# Side-chain substitutions in a minibinder against a bacterial phage-related protein

The starting design is an 84-residue, three-helix minibinder that lays its first two helices against a phage-related protein from bacteria. All structures and binding outcomes described here are computational predictions, not measurements.

Target sequence: MRDLDVRLALHETVLARHRDDPETIVIDEFGLNWGVVRVDVAVVNGTIHGYEIKSDSDTLDRLPVQAEMYGRVLDRVTLVAGRHLAAAERQVPDWWGLCEAIEVAPGQVRLRSVRRARSNRNLDLKAVAMLLWRDEALAILEEMGCAAGLRGKPRRALYGALVERLSSTQLRSRVRRALKRRGPAWRAGPPRT

Starting binder sequence: MKEEVLKELDELFEEIEEIAEEMAKETGDEEGAEAIEEDVMGNVDELLDIVEDAGGSEELLREAERFIRRIRRFLRELLRRIRQ

Predicted starting complex, target first:
């Protein structure tokens, strides 16, 4: 079962209702931590829900690192897998959702929820702020009247200032709003191979 | 089947309620109230998944509608307290 077949099934079934919701965006290949990892699909509305696909040809070698990094940033995560599902379940936190990918015919994948994703209780607010581009972080500080002395500073200083000055609730909301303002080409991810 | 779905909906509601109450402790302004509303309604998407996974029968859709009304009532009361 190929990654593309599972990805298509995800977009056409589980995620299909989001196409008609103007308050929701769907992002392919959502980069975290300056591109160190990318979650396969992210759904951004009042939360950020990541979907990680493990095709039958994948190894699980990077899954522990992915779980650590996703857990700093994402409000919910669902693992989507076929043959690897049981092994992957043992490597991810209990709050992750699990979705079984079943090949019902060649190239045709059906998805079945095994367990619902729970809310992440351990977000790293600095990691959340780092989702912002530099100019987005600066724009937020300018709107707050807090940009003085920061315009010439590296991004890390801007993220630190945001975390210091905003509550968790405010920071998460402003980050989601910034992501939603980005153009549709950014949301679509790389071309299929 | 129906009992299992109702249990999952109750667990989802309790999760939403707990998180929204925690967020309310952090904020007392309109921007914060809007953020809480967005978060609560974002979690309602999980309710639709629960119903669809169970087959999406008319009876289950009515249960989902009841839970959405319960969520909206909770949200109205919470936001009223924040805005006082």
């Amino acid at each position: 079962m190929r990654d593309l077949d599972v990805r298509l099934a995800l977009h056409e079934t589980v995620l299909a209702r989001h196409r008609d919701d103007p308050e929701t965006i769907v992002i392919d290949e959502f980069g975290l931590n300056w591109g160190v990892v990318r979650v396969d699909v992210a759904v951004v509305n009042g939360t950020i829900h990541g979907y990680e696909i493990k095709s039958d040809s994948d190894t699980l070698d990077r899954l522990p690192v992915q779980a650590e990094m996703y857990g700093r940033v994402l409000d919910r995560v669902t693992l989507v897998a076929g043959r690897h599902l049981a092994a992957a379940e043992r490597q991810v936190p209990d709050w992750w959702g699990l979705c079984e990918a079943i090949e019902v015919a060649p190239g045709q994948v059906r998805l079945r929820s095994v367990r619902r994703a729970r809310s992440n209780r351990n977000l790293d607010l600095k990691a959340v702020a780092m989702l912002l581009w530099r100019d987005e972080a600066l724009a937020i500080l300018e709107e707050m009247g807090c940009a003085a002395g920061l315009r010439g500073k590296p991004r890390r200083a801007l993220y630190g200032a945001l975390v210091e000055r905003l509550s968790s609730t405010q920071l998460r909301s402003r980050v989601r709003r910034a992501l939603k303002r980005r153009g549709p080409a950014w949301r679509a991810g790389p071309p299929r191979t | 089947m129906k009992e299992e779905v109702l249990k999952e909906l109750d667990e989802l509601f309790e999760e939403i309620e707990e998180i929204a109450e925690e967020m309310a402790k952090e904020t007392g302004d309109e921007e914060g109230a809007e953020a809480i509303e967005e978060d609560v309604m974002g979690n309602v998407d999980e309710l639709l998944d629960i119903v669809e996974d169970a087959g999406g029968s008319e009876e289950l859709l009515r249960e989902a509608e009841r839970f959405i009304r319960r969520i909206r009532r909770f949200l109205r009361e919470l936001l009223r307290r924040i805005r006082q």

The binder presents an acidic face to a surface rich in arginine. On its first helix, Glu11, Glu15, Glu18 and Glu22 form salt bridges among target Arg76, Arg116, Arg118 and Arg121, while Glu26 meets the start of a target helix at Ser168 and Thr169. The binder's second helix runs from target Arg172, Arg174 and Arg177, past Arg76, to Arg17. Each step alters the incumbent, the best design so far, and every substitution is in the binder.

## 1. Position 52

Phenylalanine in place of Glu52 leaves predicted binding essentially unchanged. The glutamate only grazes target Arg17 and the ring finds no lasting partner, suggesting a peripheral position. The starting design remains the incumbent.

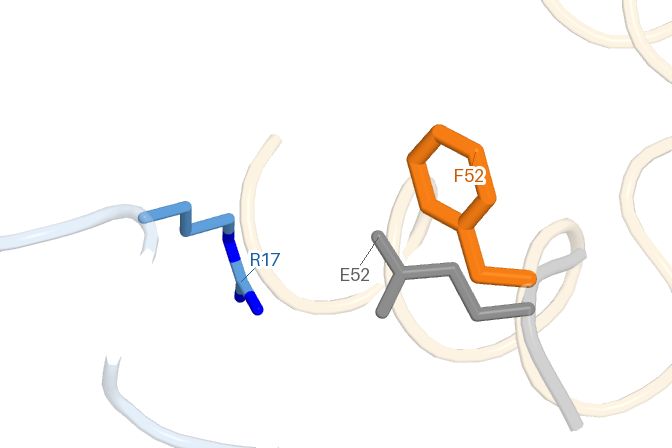
Phenylalanine (orange) in place of Glu52 (gray), with target Arg17 (blue). Throughout, dashed lines are the polar contacts of just the one model drawn; the description keeps to bonds found in a majority of the models.

## 2. Positions 12, 38 and 50

With phenylalanine in place of Leu12, lysine in place of Glu38 and valine in place of Ile50, predicted binding is greatly reduced. No reliable pose emerges. In the incumbent, both aliphatic residues rest against target Arg116, and Glu38 pairs with target Arg177. Charge reversal is a plausible cause, though it is not isolated.

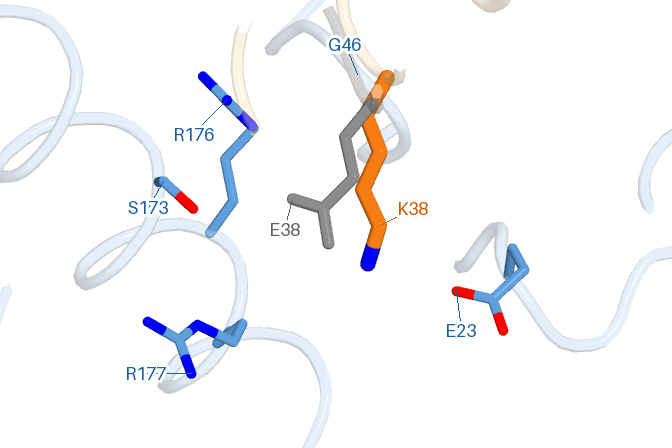
Lysine in place of Glu38, with target Ser173, Arg176 and Arg177.

## 3. Positions 19, 26 and 38

Leucine in place of Ile19, arginine in place of Glu26 and phenylalanine in place of Glu38 come out far behind in the prediction. The binder cannot be placed with confidence. The original residues pack against target Arg121, hydrogen-bond to target Ser168 and Thr169, and pair with target Arg177, respectively; disturbing any of these could matter.

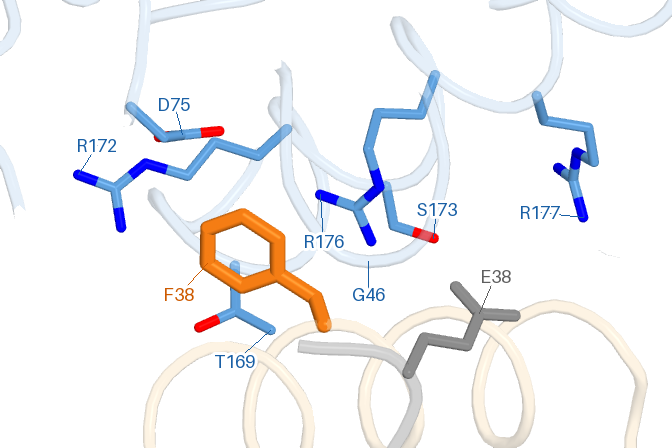
Phenylalanine in place of Glu38, with target Arg172, Ser173, Arg176 and Arg177.

## 4. Position 48

Tyrosine in place of Leu48 comes out far ahead in the prediction, and this variant becomes the incumbent. Both side chains lie against target Arg17, and a few contacts elsewhere disappear, so the contacts alone do not explain the gain. An aromatic ring may suit arginine's flat, charged guanidinium group better than leucine does.

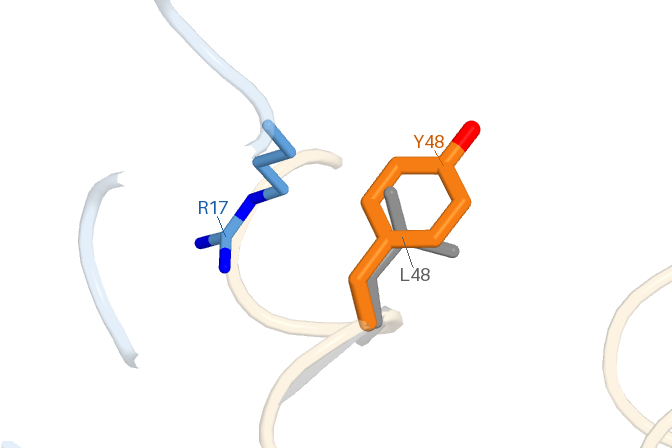
Tyrosine in place of Leu48, with target Arg17.

## 5. Position 45

Methionine in place of Asp45 is predicted to be harmful. The salt bridge to target Arg17 gives way to a backbone hydrogen bond, which suggests that the negative charge is useful here.

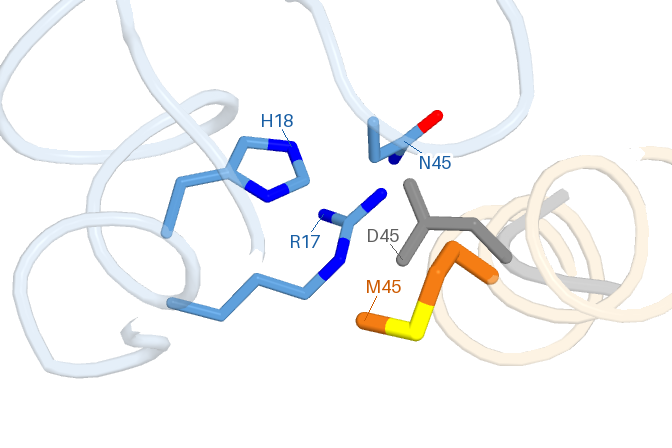
Methionine in place of Asp45, with target Arg17, His18 and Asn45.

## 6. Positions 11, 45 and 48

With aspartate in place of Glu11, leucine in place of Asp45 and arginine in place of Tyr48, predicted binding is sharply reduced. Asp11 keeps the salt bridge to target Arg118 and adds one to target Arg116. Target Arg17, however, loses an acidic partner and faces a positive charge where the ring was, probably the more damaging part of the combination.

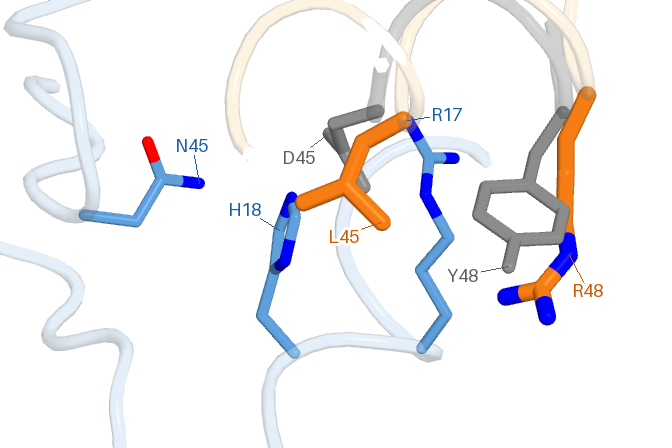
Leucine in place of Asp45 and arginine in place of Tyr48, with target Arg17, His18 and Asn45.

## 7. Position 43

Glutamine in place of Asn43 comes out behind in the prediction. The longer amide still hydrogen-bonds to target Arg76, but binder Glu38 loses its links to target Ser173 and Arg176. Accommodating the extra length may shift the helix.

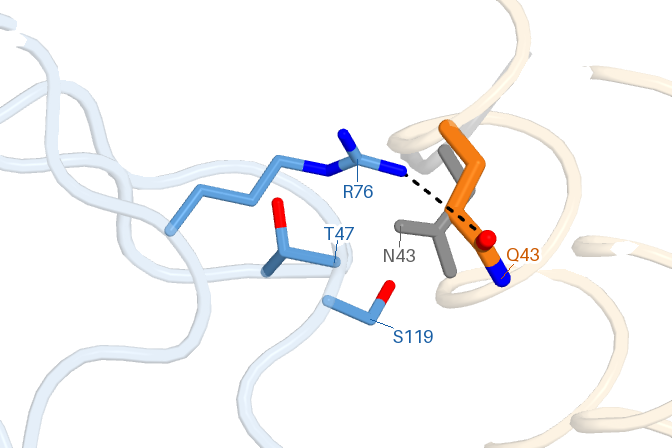
Glutamine in place of Asn43, with target Thr47, Arg76 and Ser119.

## 8. Positions 26, 49 and 52

Aspartate in place of Glu26, glutamine in place of Asp49 and aspartate in place of Glu52 are together predicted to be harmless, but are not kept. Asp26 retains only a hydrogen bond to target Thr169, Gln49 gives up the salt bridge to target Arg17, and position 52 stays unengaged. The lost contacts seem dispensable, or are offset by a new hydrogen bond from binder Asp45 to target Asn45.

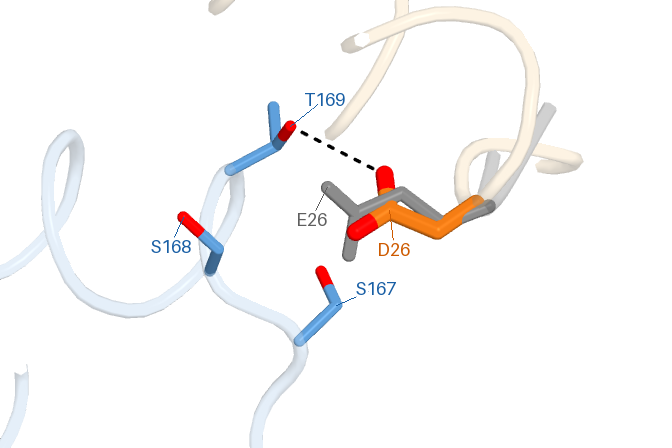
Aspartate in place of Glu26, with target Ser167, Ser168 and Thr169.

## 9. Positions 11, 15 and 42

Lysine in place of Glu11, with tyrosine in place of both Glu15 and Gly42, is predicted to be very harmful. The pose becomes uncertain. The step removes acids paired with target Arg76, Arg116 and Arg118 and adds bulk beside the target loop at Gly46, so both charge and crowding may contribute.

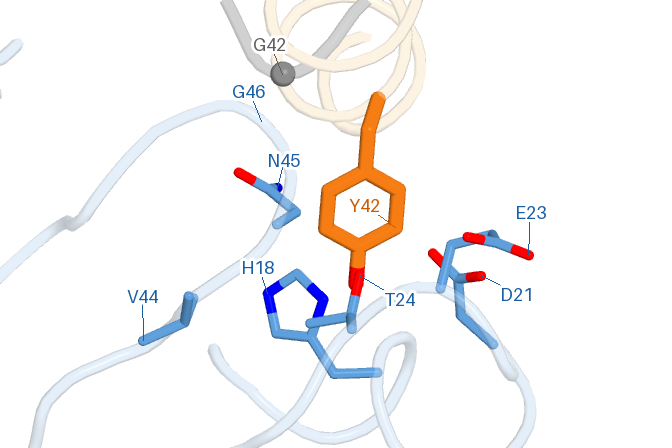
Tyrosine in place of Gly42, overlaid on the incumbent's pose, with target Val44, Asn45 and Gly46.

## 10. Positions 32, 45 and 61

With glutamine in place of Gly32, glutamate in place of Asp45 and tyrosine in place of Leu61, predicted binding is greatly improved. All three join Tyr48 in the new incumbent.

Where glycine hardly reaches target Thr169, Gln32 packs against it and hydrogen-bonds to target Ser167, Thr169 and Gln170. Glu45 keeps the salt bridge to target Arg17 and adds a backbone hydrogen bond, although it approaches the like charge of target Asp21. Tyr61 has no stable contact with the target. The glutamine network is an attractive explanation, but no substitution can be credited alone.

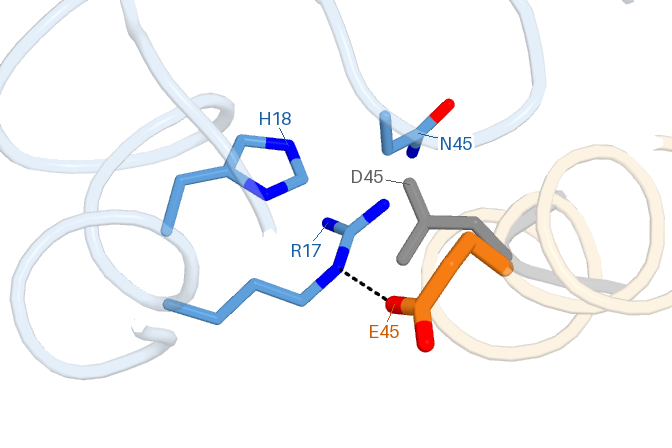
Glutamate in place of Asp45, with target Arg17, His18 and Asn45.

## 11. Positions 15, 26 and 46

Glutamine in place of Glu15, aspartate in place of Glu26 and leucine in place of Glu46 fall far behind in the prediction. Gln15 still makes hydrogen bonds but cannot form salt bridges with target Arg76 and Arg116. Leu46 merely packs against target Arg76, and Asp26 loses the hydrogen bonds to target Ser168 and Thr169. Depriving target Arg76 of both acids is a likely cost.

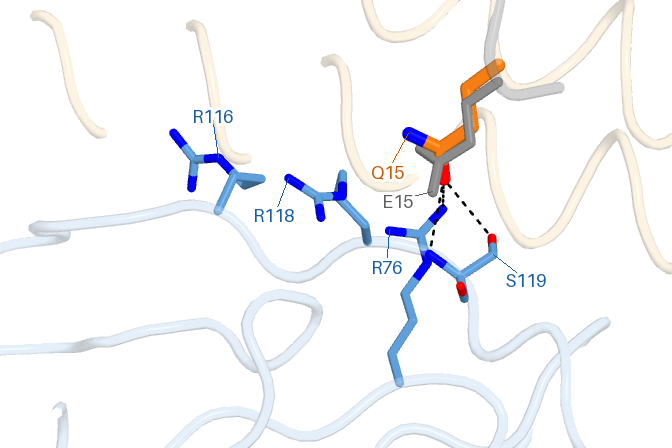
Glutamine in place of Glu15, with target Arg76, Arg116, Arg118 and Ser119.

## 12. Position 45

Tryptophan in place of Glu45 strongly reduces predicted binding and leaves no dependable pose. Like methionine earlier, it removes the charge that pairs with target Arg17, and its bulk may add to the penalty.

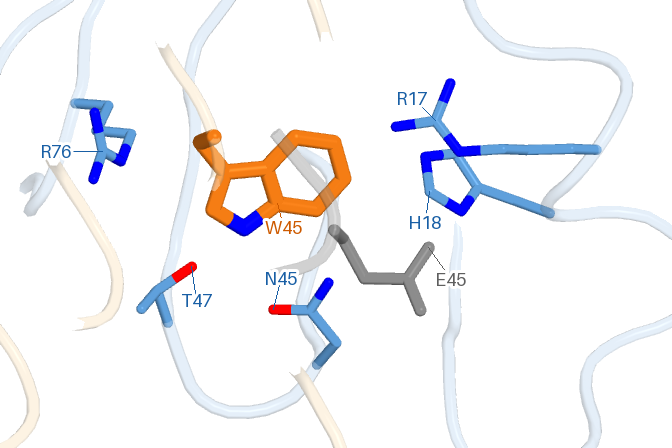
Tryptophan in place of Glu45, overlaid on the incumbent's pose, with target Arg17, His18 and Asn45.

## 13. Position 15

Tyrosine in place of Glu15, now on its own, is predicted to be very harmful. The binder's placement is again unresolved. Glu15 bridges target Arg76 and Arg116 and hydrogen-bonds to target Ser119, an arrangement a large neutral ring probably cannot reproduce. This substitution may have been enough to account for step 9.

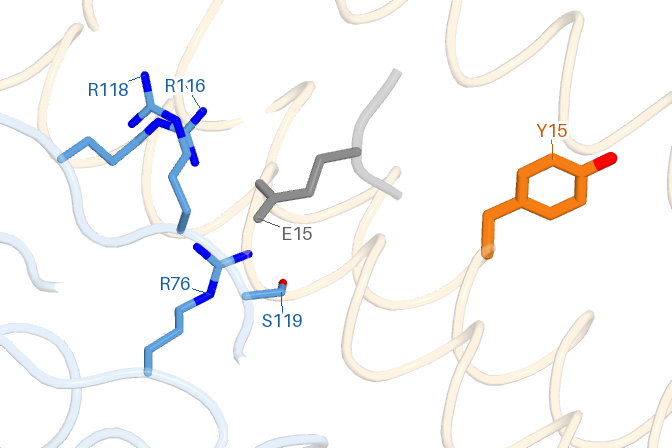
Tyrosine in place of Glu15, overlaid on the incumbent's pose, with target Arg76, Arg116, Arg118 and Ser119.

## 14. Positions 31, 32 and 46

With isoleucine in place of both Glu31 and Glu46, and alanine in place of Gln32, the design comes out far behind in the prediction. The isoleucines forfeit salt bridges to target Arg174 and Arg76 and a hydrogen bond to target His49, while alanine erases the glutamine network. Nonpolar packing by Ile46 against target Arg76 and Arg116 apparently cannot compensate.

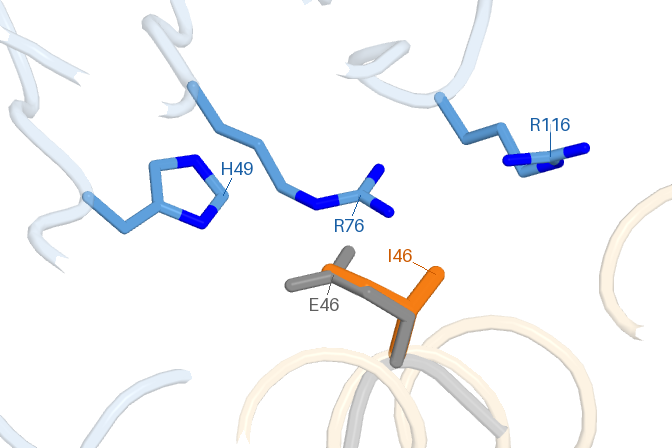
Isoleucine in place of Glu46, with target His49, Arg76 and Arg116.

## 15. Position 36

Asparagine in place of Ile36 greatly reduces predicted binding. Either residue only brushes target Thr169, so direct contacts offer no explanation. Elsewhere, binder Glu15 loses some contact with target Arg118 and Ser119, and binder Glu22 parts from target Arg121. A polar group here may disturb the binder's own helices.

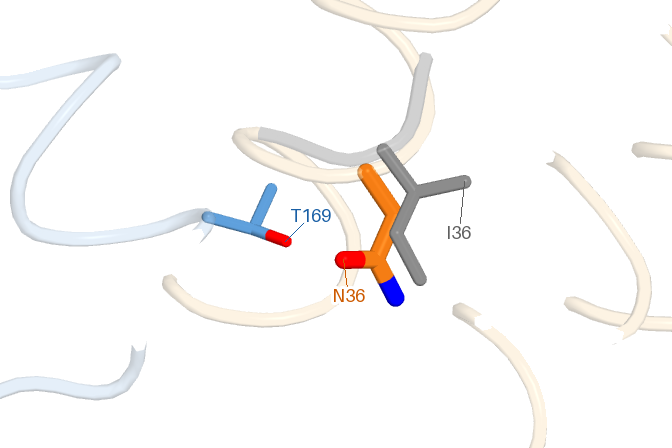
Asparagine in place of Ile36, with target Thr169.

## 16. Positions 23, 39 and 46

Glutamate in place of Met23, alanine in place of Asp39 and isoleucine in place of Glu46 are predicted to be very harmful together. No trustworthy pose results. Met23 normally rests on target Thr169, and the two acids pair with target Arg172 and Arg76; their separate contributions cannot be resolved.

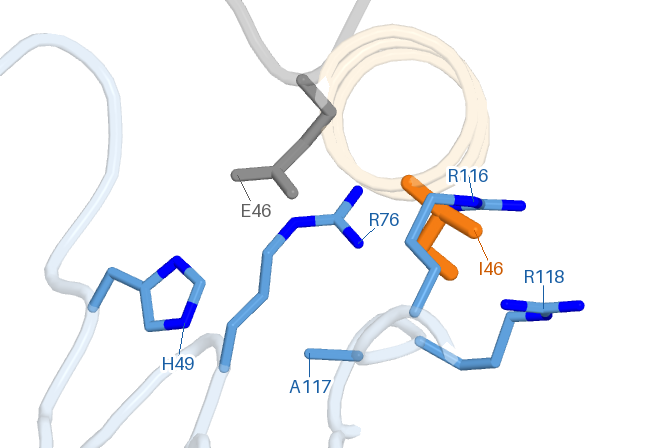
Isoleucine in place of Glu46, overlaid on the incumbent's pose, with target His49, Arg76 and Arg116.

## 17. Position 36

With alanine in place of Ile36, predicted binding is about the same, and the incumbent stands. Contact with target Thr169 stays marginal. The Glu15 side-chain bond to target Ser119 and the Glu22 bridge to target Arg121 vanish here too, so those losses are unlikely to explain step 15. Nonpolar character or helix propensity may matter more than size.

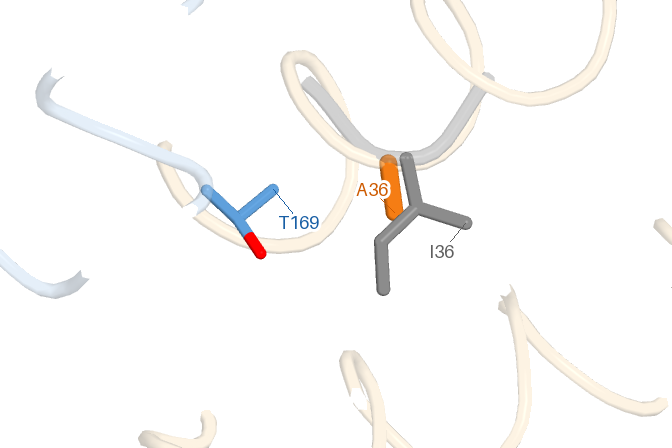
Alanine in place of Ile36, with target Thr169.

## 18. Positions 8, 11 and 42

Glutamine in place of Glu8, tyrosine in place of Glu11 and serine in place of Gly42 come out far behind in the prediction. The first two give up salt bridges to target Arg116 and Arg118, Ser42 meets target Gly46, and binder Glu15 loses its bridge to target Arg76. Lost charge, crowding at the loop, or both could be responsible.

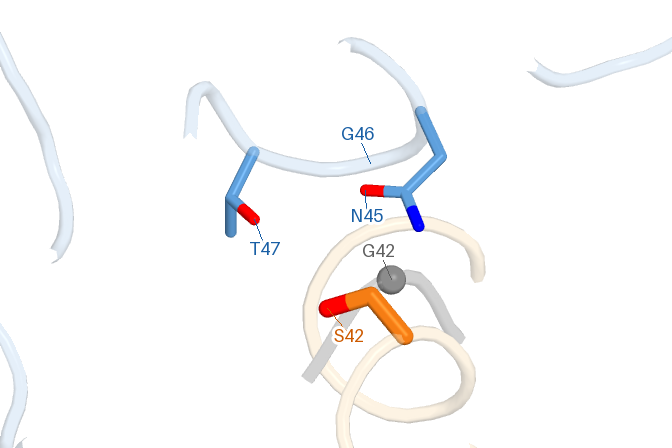
Serine in place of Gly42, with target Asn45, Gly46 and Thr47.

## The resulting design and the target's preferences

The best design is the incumbent from step 10, far ahead of the start in the prediction and with a confidently modelled interface. It carries Gln32, Glu45, Tyr48 and Tyr61.

Final binder sequence: MKEEVLKELDELFEEIEEIAEEMAKETGDEEQAEAIEEDVMGNVEELYDIVEDAGGSEELYREAERFIRRIRRFLRELLRRIRQ

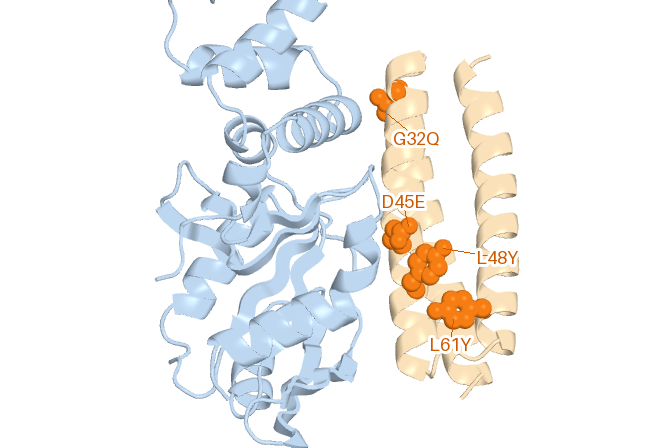
The whole final complex, with the target pale blue, the binder pale orange and side chains that differ from the start as orange spheres.

The predictions favor an acidic binder face matched to the target's arginines. Single substitutions support glutamate at binder position 15, between target Arg76 and Arg116; an acid at 45 and tyrosine at 48, both against target Arg17; and asparagine over glutamine at 43. Combined substitutions suggest, less securely, glutamine at 32 to hydrogen-bond around target Thr169, glutamate at 46 for target His49 and Arg76, acids at 8, 11, 31, 38 and 39, and glycine at 42 beside the target loop. Binder position 52 appears tolerant, and the contribution of Tyr61 is unknown.

The predictions disfavor trading the paired acids for hydrophobic or aromatic side chains and, within combinations, placing positive charges beside the target's arginines. They also favor a nonpolar residue over asparagine at binder position 36, even though it scarcely meets the target.